Side-chain replacements in a nanobody against a Mur ligase domain-containing protein

The starting design was a 120-residue nanobody, modelled against a Mur ligase domain-containing protein from Nocardioides sp. Its CDR3 loop lay along a target strand, while CDR2 and the framework covered a neighboring helical surface. All structures and binding outcomes here were computed, not measured.

Target sequence: MEGSDVAAGLSARPVRPPLTPFRQIVDWLAAEAPVHADGDPTTLITGISLNSTRIVPGDLYAALPGAFTHGAEFARQALASGAVAVLTDSVGATMVPTGTPVAVVDAPRPLLGSLAAKI

Starting nanobody, numbered sequentially along the chain: QVQLVESGGGLVQAGGSLRLSCAASGSILSDYAVGWYRQAPGKQREVVATSSSDGTTYYADSVKGRFTISRDNDKNTVDLQMNNLKPEDTADYYCRAVRFPRRWSSDDYWGQGTQVTVSS

Backbone model:
């Protein structure tokens, strides 16, 4: 039974399906709604989180408008915790640090179920 | 290619008002989402207010009811009216303009900043 795919030998098991290039995320979003993006399209995404305090390294952080604040206010915190890209709306786009892989759609929330199923 | 220049900063007593202006050259700000940010000594830069290109605005809780962001498309400016200023508003204030002209392209510009000092 192999443990790791790093030079472990027998199974040279690929890094598993949880690794999705950011370009693929953007392509999936584009099939459902107009999308804008920037940043490194080869960034690898391994999960998605809506909660900036529960980020797992490799996450796409979905920065959504809320009743009192906008999730994009916490983009820097999410990135510091290991998020590698941000999905947000046009309001949130001005709050995401320069250079961050970012996808912008008018309404991110309706797209999250479909997106999470594919990741 | 695009330059953003902030103006209107200065020294003001608590309770006073200032109006900051972000003027752009080299492009039309009406095509951009524009935000005002601030950074106080020893703190991280934080969002203050934003205006999407369609006019939708957002304000940080700390400034709601006191600050107003507005656009003047004829002058190609985005202004921040700051009323009832408090010492805690003392910071360097920066303008940022962002747009996405194509799917995999962004224009993202920062101004140089203008200093606001609010004295007791």
């Amino acid at each position: 039974m192999e443990g790791s795919d790093v030079a472990a030998g027998l199974s040279a098991r690929p890094v598993r399906p949880p690794l999705t290039p950011f370009r693929q995320i953007v392509d999936w979003l584009a099939a459902e709604a107009p999308v804008h993006a920037d940043g490194d399209p080869t960034t690898l995404i391994t999960g998605i989180s809506l909660n900036s305090t529960r980020i797992v390294p490799g996450d796409l952080y979905a920065a959504l408008p809320g009743a009192f604040t906008h999730g994009a206010e916490f983009a820097r915190q999410a990135l510091a915790s290991g998020a590698v890209a941000v999905l947000t709306d046009s309001v949130g786009a001005t709050m995401v640090p320069t250079g961050t892989p970012v996808a912008v759609v008018d309404a991110p929330r309706p797209l999250l179920g479909s997106l999470a199923a594919k990741i | 290619q695009v330059q953003l220049v902030e103006s209107g900063g200065g020294l003001v007593q608590a309770g006073g008002s200032l109006r900051l202006s972000c003027a752009a050259s080299g492009s039309i700000l009406s095509d951009y989402a524009v935000g005002w940010y601030r950074q106080a000594p020893g703190k991280q830069r934080e969002v203050v207010a934003t205006s999407s290109s369609d006019g939708t605005t957002y304000y940080a809780d700390s400034v709601k009811g006191r600050f107003t962001i507005s656009r003047d498309n004829d002058k190609n400016t985005v202004d921040l009216q700051m009323n009832n200023l408090k010492p805690e508003d003392t910071a360097d204030y920066y303008c940022r303009a962002v747009r996405f002209p194509r799917r995999w392209s962004s224009d993202d510009y920062w101004g140089q900043g203008t200093q606001v000092t609010v004295s007791s």

In CDR3, Phe100 rested among the target's His36, Ala37, Ala93, Val102 and Val104, and Trp104 covered a patch including the target's Phe22, Val26 and Pro41. In CDR2, Tyr58 lay against the target's Thr69, His70, Glu73, Val91 and Met95. Each candidate was made from the best design so far, called the baseline.

The first candidate carried Thr50→Ile and Phe100→Ile. The pair was predicted to hurt binding severely. Thr50 in CDR2 had only grazed the target's Val91 and Thr94, whereas Phe100 had occupied a largely nonpolar site. Branched isoleucine may be a poor substitute for a flat ring, but no reliable bound structure emerged, and neither replacement could be blamed alone.

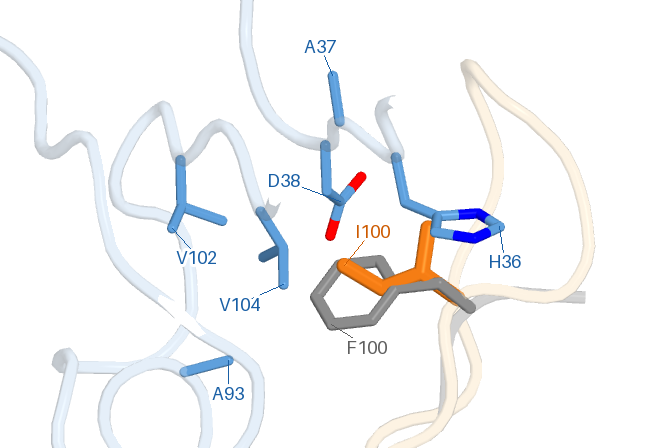
Phe100→Ile beside target His36, Ala37, Ala93, Val102 and Val104, with the old side chain gray, the new one orange and target residues blue. Throughout, dashed lines are the polar contacts of just the one model drawn; only those that persist from model to model count as bonds in the text.

Put simply, Tyr58→Asn with Arg103→Trp made the predicted binding far weaker. Tyr58 had hydrogen-bonded to the target's Glu73 and His70 backbone, and Arg103 in CDR3 had touched target Val26 and Val35. Asparagine lacks tyrosine's reach and tryptophan adds rigid bulk, so either could have contributed. The new complex was too uncertain to inspect.

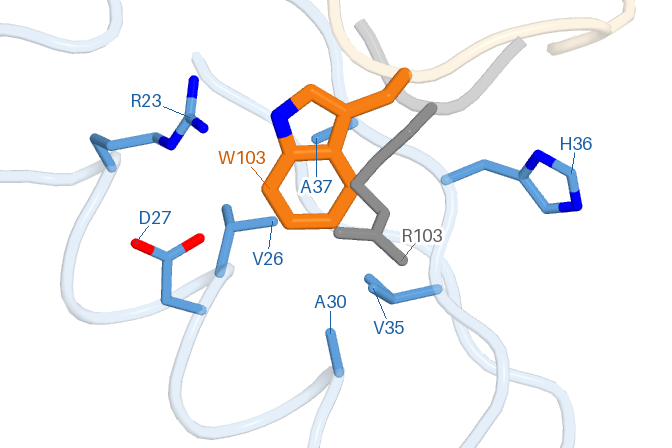
Arg103→Trp near target Arg23, Val26, Val35 and Ala37.

As for the Ser106→Arg candidate, it was predicted to bind better. Serine at this CDR3 position had hydrogen-bonded to the target's Asp38. Arginine formed a salt bridge with that aspartate and also reached the backbone of target Thr100, suggesting that both its charge and its length suited the site. This candidate became the baseline.

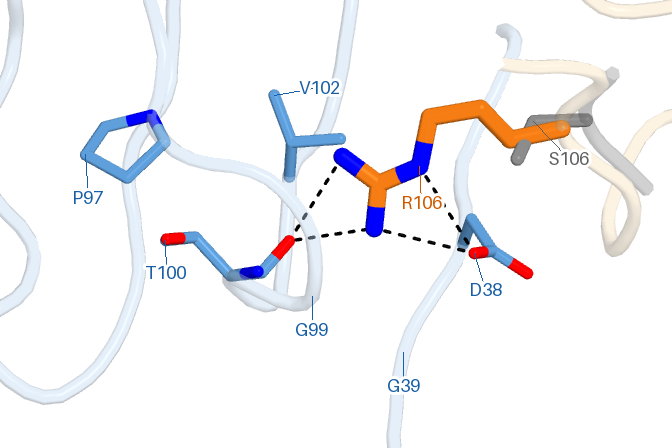
Ser106→Arg with target Asp38, Gly39, Pro97 and Thr100.

Compared with the baseline, the binder carrying Phe100→Tyr showed a large loss of predicted affinity. The ring still touched the target's His36, Ala93 and Val104 but lost Ala37 and Val102. Hydrogen bonds from binder Arg106 to target Thr100 and from binder Trp110 to target Thr98 also disappeared. Tyrosine adds only a hydroxyl, so this nonpolar site probably had little room for an extra polar group.

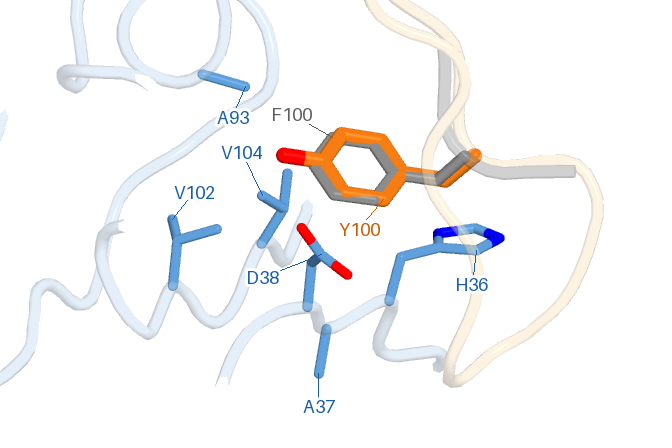
Phe100→Tyr among target His36, Ala37, Ala93, Val102 and Val104.

Consider Ala33→Asp with Arg106→Lys. Together they greatly impaired modelled binding. Ala33 in CDR1 had brushed the target's Thr94, but aspartate found no lasting contact. Lysine kept arginine's charge yet held neither target Asp38 nor Thr100, perhaps because it is shorter and lacks the broad hydrogen-bonding end. Binder Tyr58 also lost its bond to target Glu73, and the damage could not be assigned to one replacement.

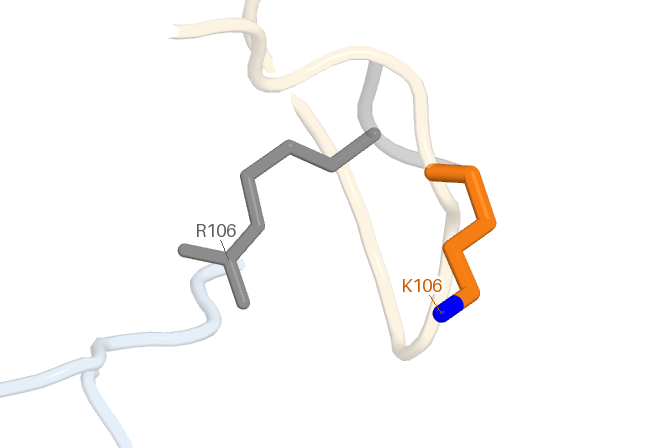
Arg106→Lys, with the old binder laid onto the new pose and no target residue near enough to draw.

In short, Arg96→Trp made the binder stick much less tightly in the prediction. At the base of CDR3, arginine had hydrogen-bonded to the target's Thr98 and the backbone of its Thr94 and Val96. Tryptophan could not be placed with confidence, but its wide, rigid ring plausibly crowded the end of the target helix.

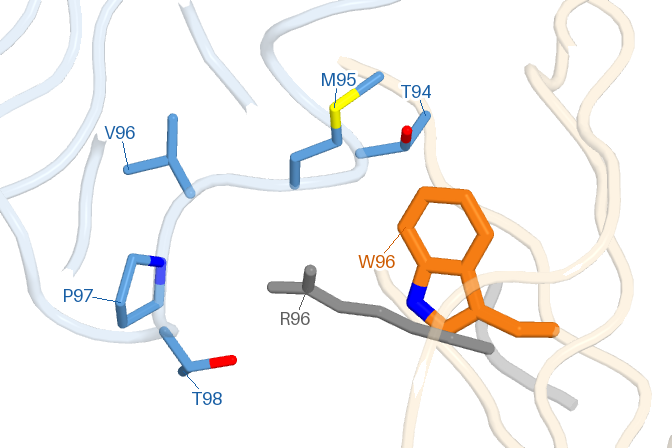
Arg96→Trp beside the target stretch from Thr94 to Thr98.

For the candidate with Tyr58→Arg and Phe100→Met, the prediction was far worse binding. Both replacements exchanged a well-packed aromatic ring for a flexible chain. Arginine might in principle have paired with the target's Glu73, and methionine remained nonpolar, but no dependable complex showed either fitting.

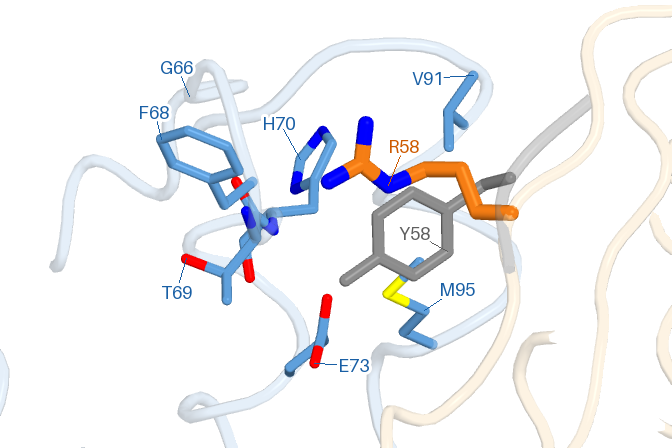
Tyr58→Arg near target Thr69, His70, Glu73, Val91 and Met95.

Against the baseline, the binder carrying Tyr58→Arg, Arg106→Leu and Asp108→Leu showed a steep drop in computed affinity. Leucines could reproduce neither Arg106's salt bridge to target Asp38 nor the hydrogen bond from Asp108, also in CDR3, to target Thr98. With the Tyr58 ring gone too and the binding position unresolved, the individual costs remained unknown.

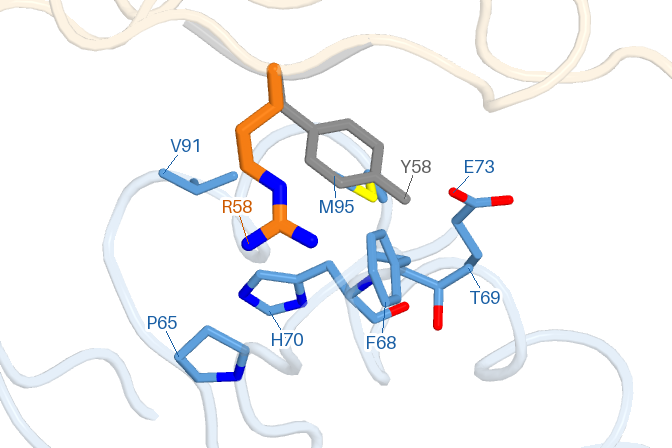
Tyr58→Arg, laid onto the earlier design's pose, with target Phe68, His70, Glu73 and Met95.

Take Tyr58→Trp, Arg96→Thr and Arg103→Asp. This combination was predicted to harm binding badly. It enlarged the ring facing the target's His70, shortened the side chain that had reached target Thr94, Val96 and Thr98, and reversed a charge beside target Val35. Without a trustworthy structure, these effects could not be separated.

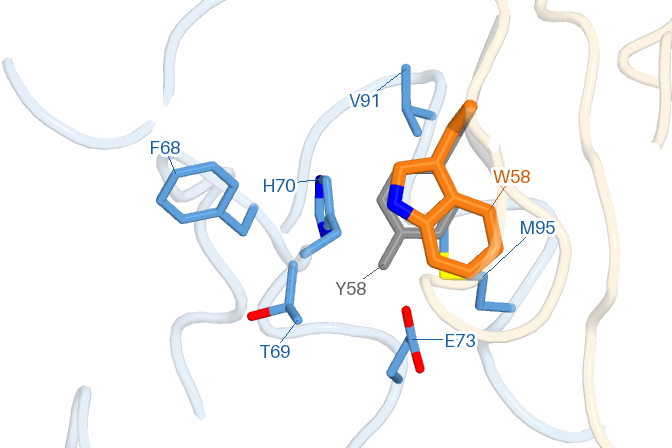
Tyr58→Trp, laid onto the earlier design's pose, with target His70, Glu73, Val91 and Met95.

Simply put, Tyr58→Gln with Phe100→Leu greatly loosened the predicted grip. Glutamine still touched the target's His70 and Met95 but lacked tyrosine's hydrogen bonds. Leucine gained a backbone hydrogen bond to target His36 while losing target Ala93 and Val102. Contacts shifted elsewhere too, with framework Val47 leaving target Glu73 and Met95. The smaller side chains apparently covered these sites less well than the rings.

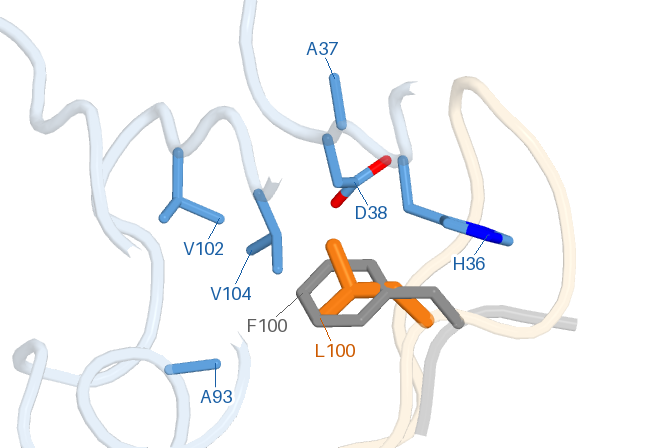
Phe100→Leu among target His36, Ala37, Ala93, Val102 and Val104.

As for the candidate with Phe100→Ile and Ser105→Gly, it was expected to bind far worse, and its placement was uncertain. Ser105 in CDR3 had bonded to the target's Ala37 through its backbone, which glycine can also do. Loss of the Phe100 ring was therefore the likelier cause, although this pair did not isolate it.

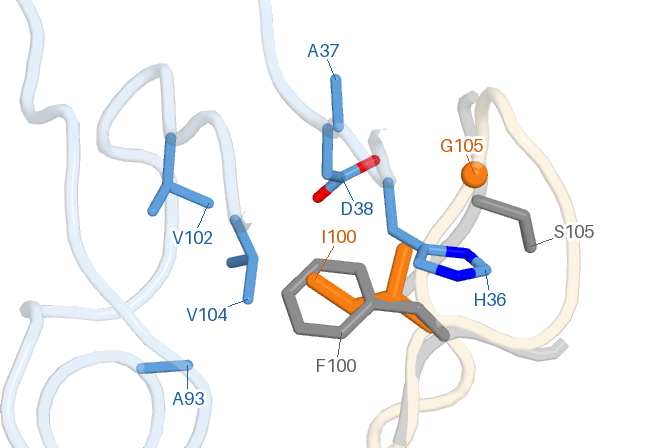
Phe100→Ile and Ser105→Gly with target His36, Ala37, Asp38 and Val102.

Relative to the baseline, the binder carrying Tyr58→Phe, Phe100→Tyr and Arg103→Ser showed a large loss of modelled affinity. Phe58 kept most of the packing but, lacking a hydroxyl, lost the hydrogen bonds to target His70 and Glu73. Tyr100 again lost target Ala37, and Ser103 made no stable contact. Phe100→Tyr had been very costly alone, so the share of the others was unclear.

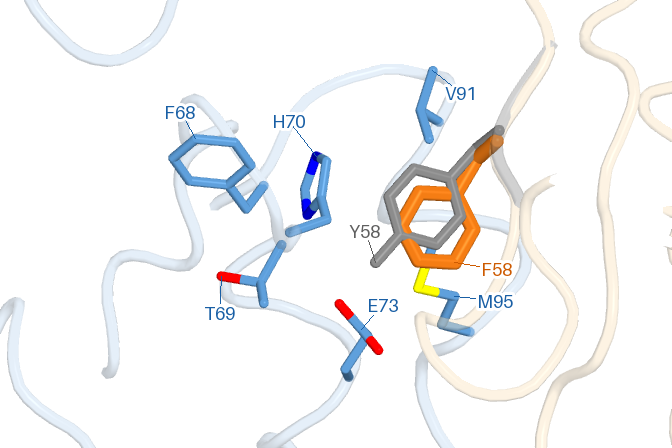
Tyr58→Phe beside target His70, Glu73, Val91 and Met95.

Consider Ser52→Thr with Ser105→Gly. The pair was predicted to help binding. Ser52 in CDR2 had scarcely reached the target's Ser90 and Val91, whereas threonine, with its extra methyl group, sat against both. Gly105 kept the backbone bond to target Ala37, and its neighbors Trp104 and Arg106 gained hydrogen bonds to target Gly39 and Asp38, respectively. Binder Thr50 also bonded to target Thr94. Closer packing, a more pliable loop or both may have helped, and both replacements entered the baseline.

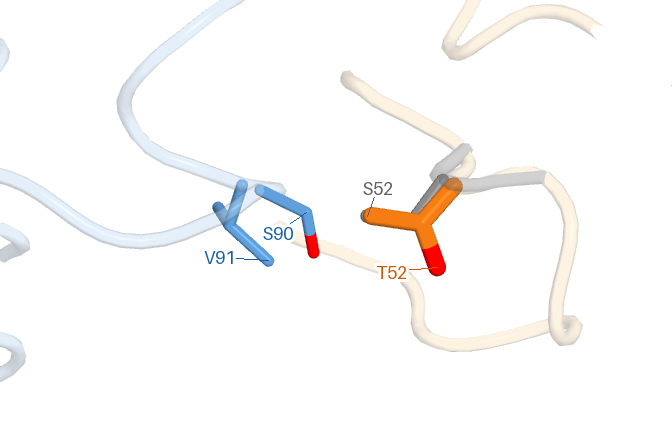
Ser52→Thr with target Ser90 and Val91.

Put simply, Ala33→Thr, Arg96→Leu and Arg103→Met together tightened the predicted binding. Thr33 and Leu96 settled against the target's Thr94, as did the binder's unchanged Tyr37 and Val98. Met103 preserved the backbone bond to target Ala37. Arg96's hydrogen bonds were lost, as was Thr50's, and Arg106 gave up its salt bridge while gaining a bond to the backbone of target Ala93. Snug packing around Thr94 may have outweighed the polar losses. The whole set was carried into the baseline.

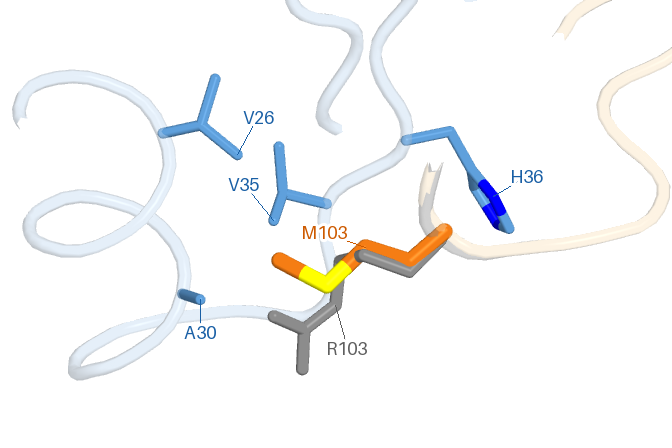
Arg103→Met near target Val26, Ala30, Val35 and His36.

For the candidate with Gly105→Ser and Arg106→Gln, computed binding was far worse, with no convincing bound arrangement. Arg106 had lain against target Asp38 and bonded to the backbone of target Ala93 and Val96. Since earlier baselines had accommodated Ser105, the shorter, uncharged glutamine was the stronger suspect.

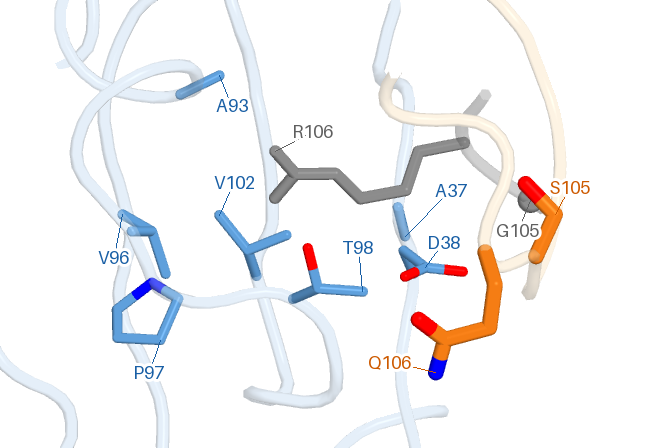
Gly105→Ser and Arg106→Gln, laid onto the earlier design's pose, with target Ala37, Asp38, Ala93 and Val96.

Compared with the baseline, the binder carrying Thr50→Met, Phe100→Met and Arg106→Val showed a sharp fall in predicted affinity. These replacements lengthened the side chain against target Val91, removed the ring from the nonpolar site and took away arginine's reach to the target backbone. Any could have mattered, and the complex was too poorly defined to tell.

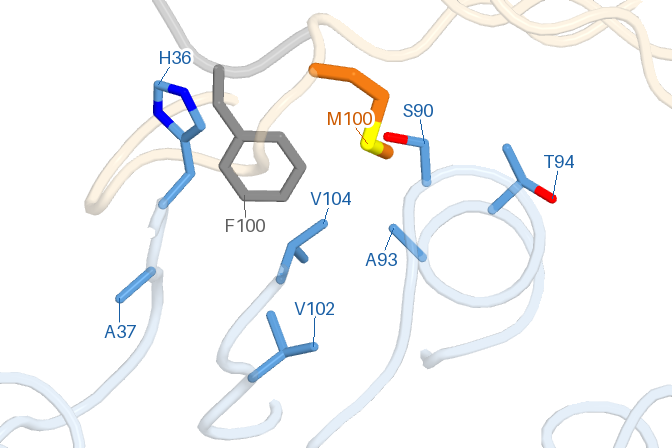
Phe100→Met, laid onto the earlier design's pose, with target His36, Ala37, Ala93, Val102 and Val104.

Take Val98→Asp with Gly105→Phe, both in CDR3. They were predicted to hurt binding greatly. Aspartate put a charge where valine had packed against target Thr94, and phenylalanine added bulk where the loop ran close to target Ala37. Charge burial and crowding were both plausible, though no reliable structure confirmed either.

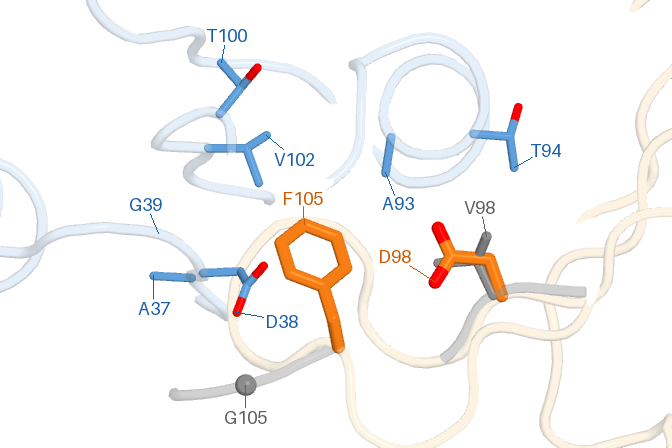
Val98→Asp and Gly105→Phe, laid onto the earlier design's pose, with target Ala37, Asp38, Ala93 and Thr94.

In short, Thr50→Val with Leu96→Lys left predicted binding about as before. Valine, similar in shape to threonine, kept the contact with target Val91. Lysine exchanged leucine's packing for a hydrogen bond to the backbone of target Thr94, and binder Asp108 gained packing against target Thr98. The changes seemed to balance, and the baseline was kept.

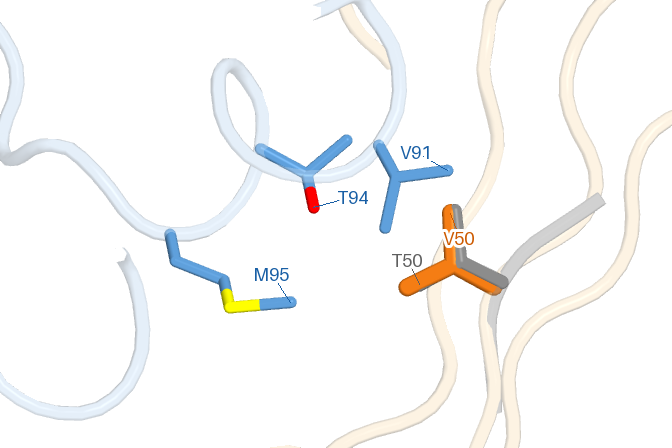
Thr50→Val beside target Val91, Thr94 and Met95.

As for the Thr50→Lys candidate, it was predicted to bind far worse. Compact threonine had fitted against the target's Val91, where a long, charged side chain probably lacked both room and a partner. That remained an inference, because the candidate had no well-defined position on the target.

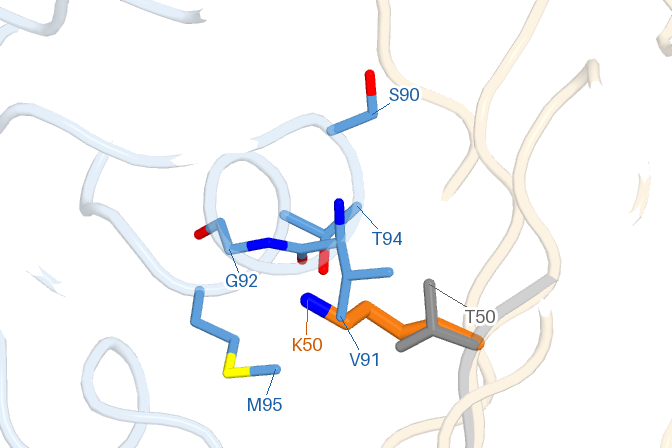
Thr50→Lys, laid onto the earlier design's pose, with target Ser90, Val91, Thr94 and Met95.

The best design overall combined Ala33→Thr, Ser52→Thr, Arg96→Leu, Arg103→Met, Ser105→Gly and Ser106→Arg. It was predicted to bind far better than the starting nanobody, and its interface was modelled with confidence.

Final sequence: QVQLVESGGGLVQAGGSLRLSCAASGSILSDYTVGWYRQAPGKQREVVATSTSDGTTYYADSVKGRFTISRDNDKNTVDLQMNNLKPEDTADYYCLAVRFPRMWGRDDYWGQGTQVTVSS

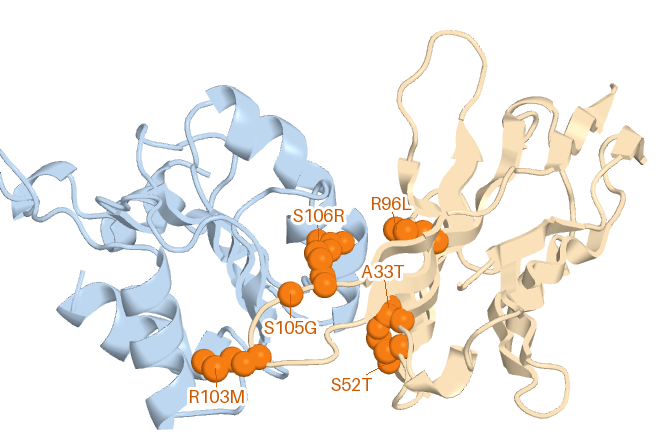
The whole final complex, with the target pale blue, the binder pale orange and side chains that differ from the start as orange spheres.

The predictions favored keeping the binder's aromatic anchors: phenylalanine at 100 for the nonpolar site around target Ala93, Val102 and Val104, and tyrosine at 58 to pack and hydrogen-bond at target His70 and Glu73. Every candidate that altered either fared far worse, although Tyr58 was never changed alone. Binder Trp104 also made broad contact, but was never varied.

Along the target strand, the predictions favored arginine at binder position 106, long enough to lie against Asp38 and reach the target backbone beyond. Binder positions 103 and 105 held target Ala37 through their backbones and accepted methionine and glycine. On the helix bearing target Val91 and Thr94, the favored binder residues were modest in size and uncharged: threonine at 33, 50 and 52, leucine at 96 and valine at 98, with Val50 and Lys96 tolerated as a pair. Most of these preferences came from combined replacements. The clearest things to avoid, each predicted to be very costly by itself, were an added hydroxyl on the ring at 100, tryptophan at 96 and lysine at 50.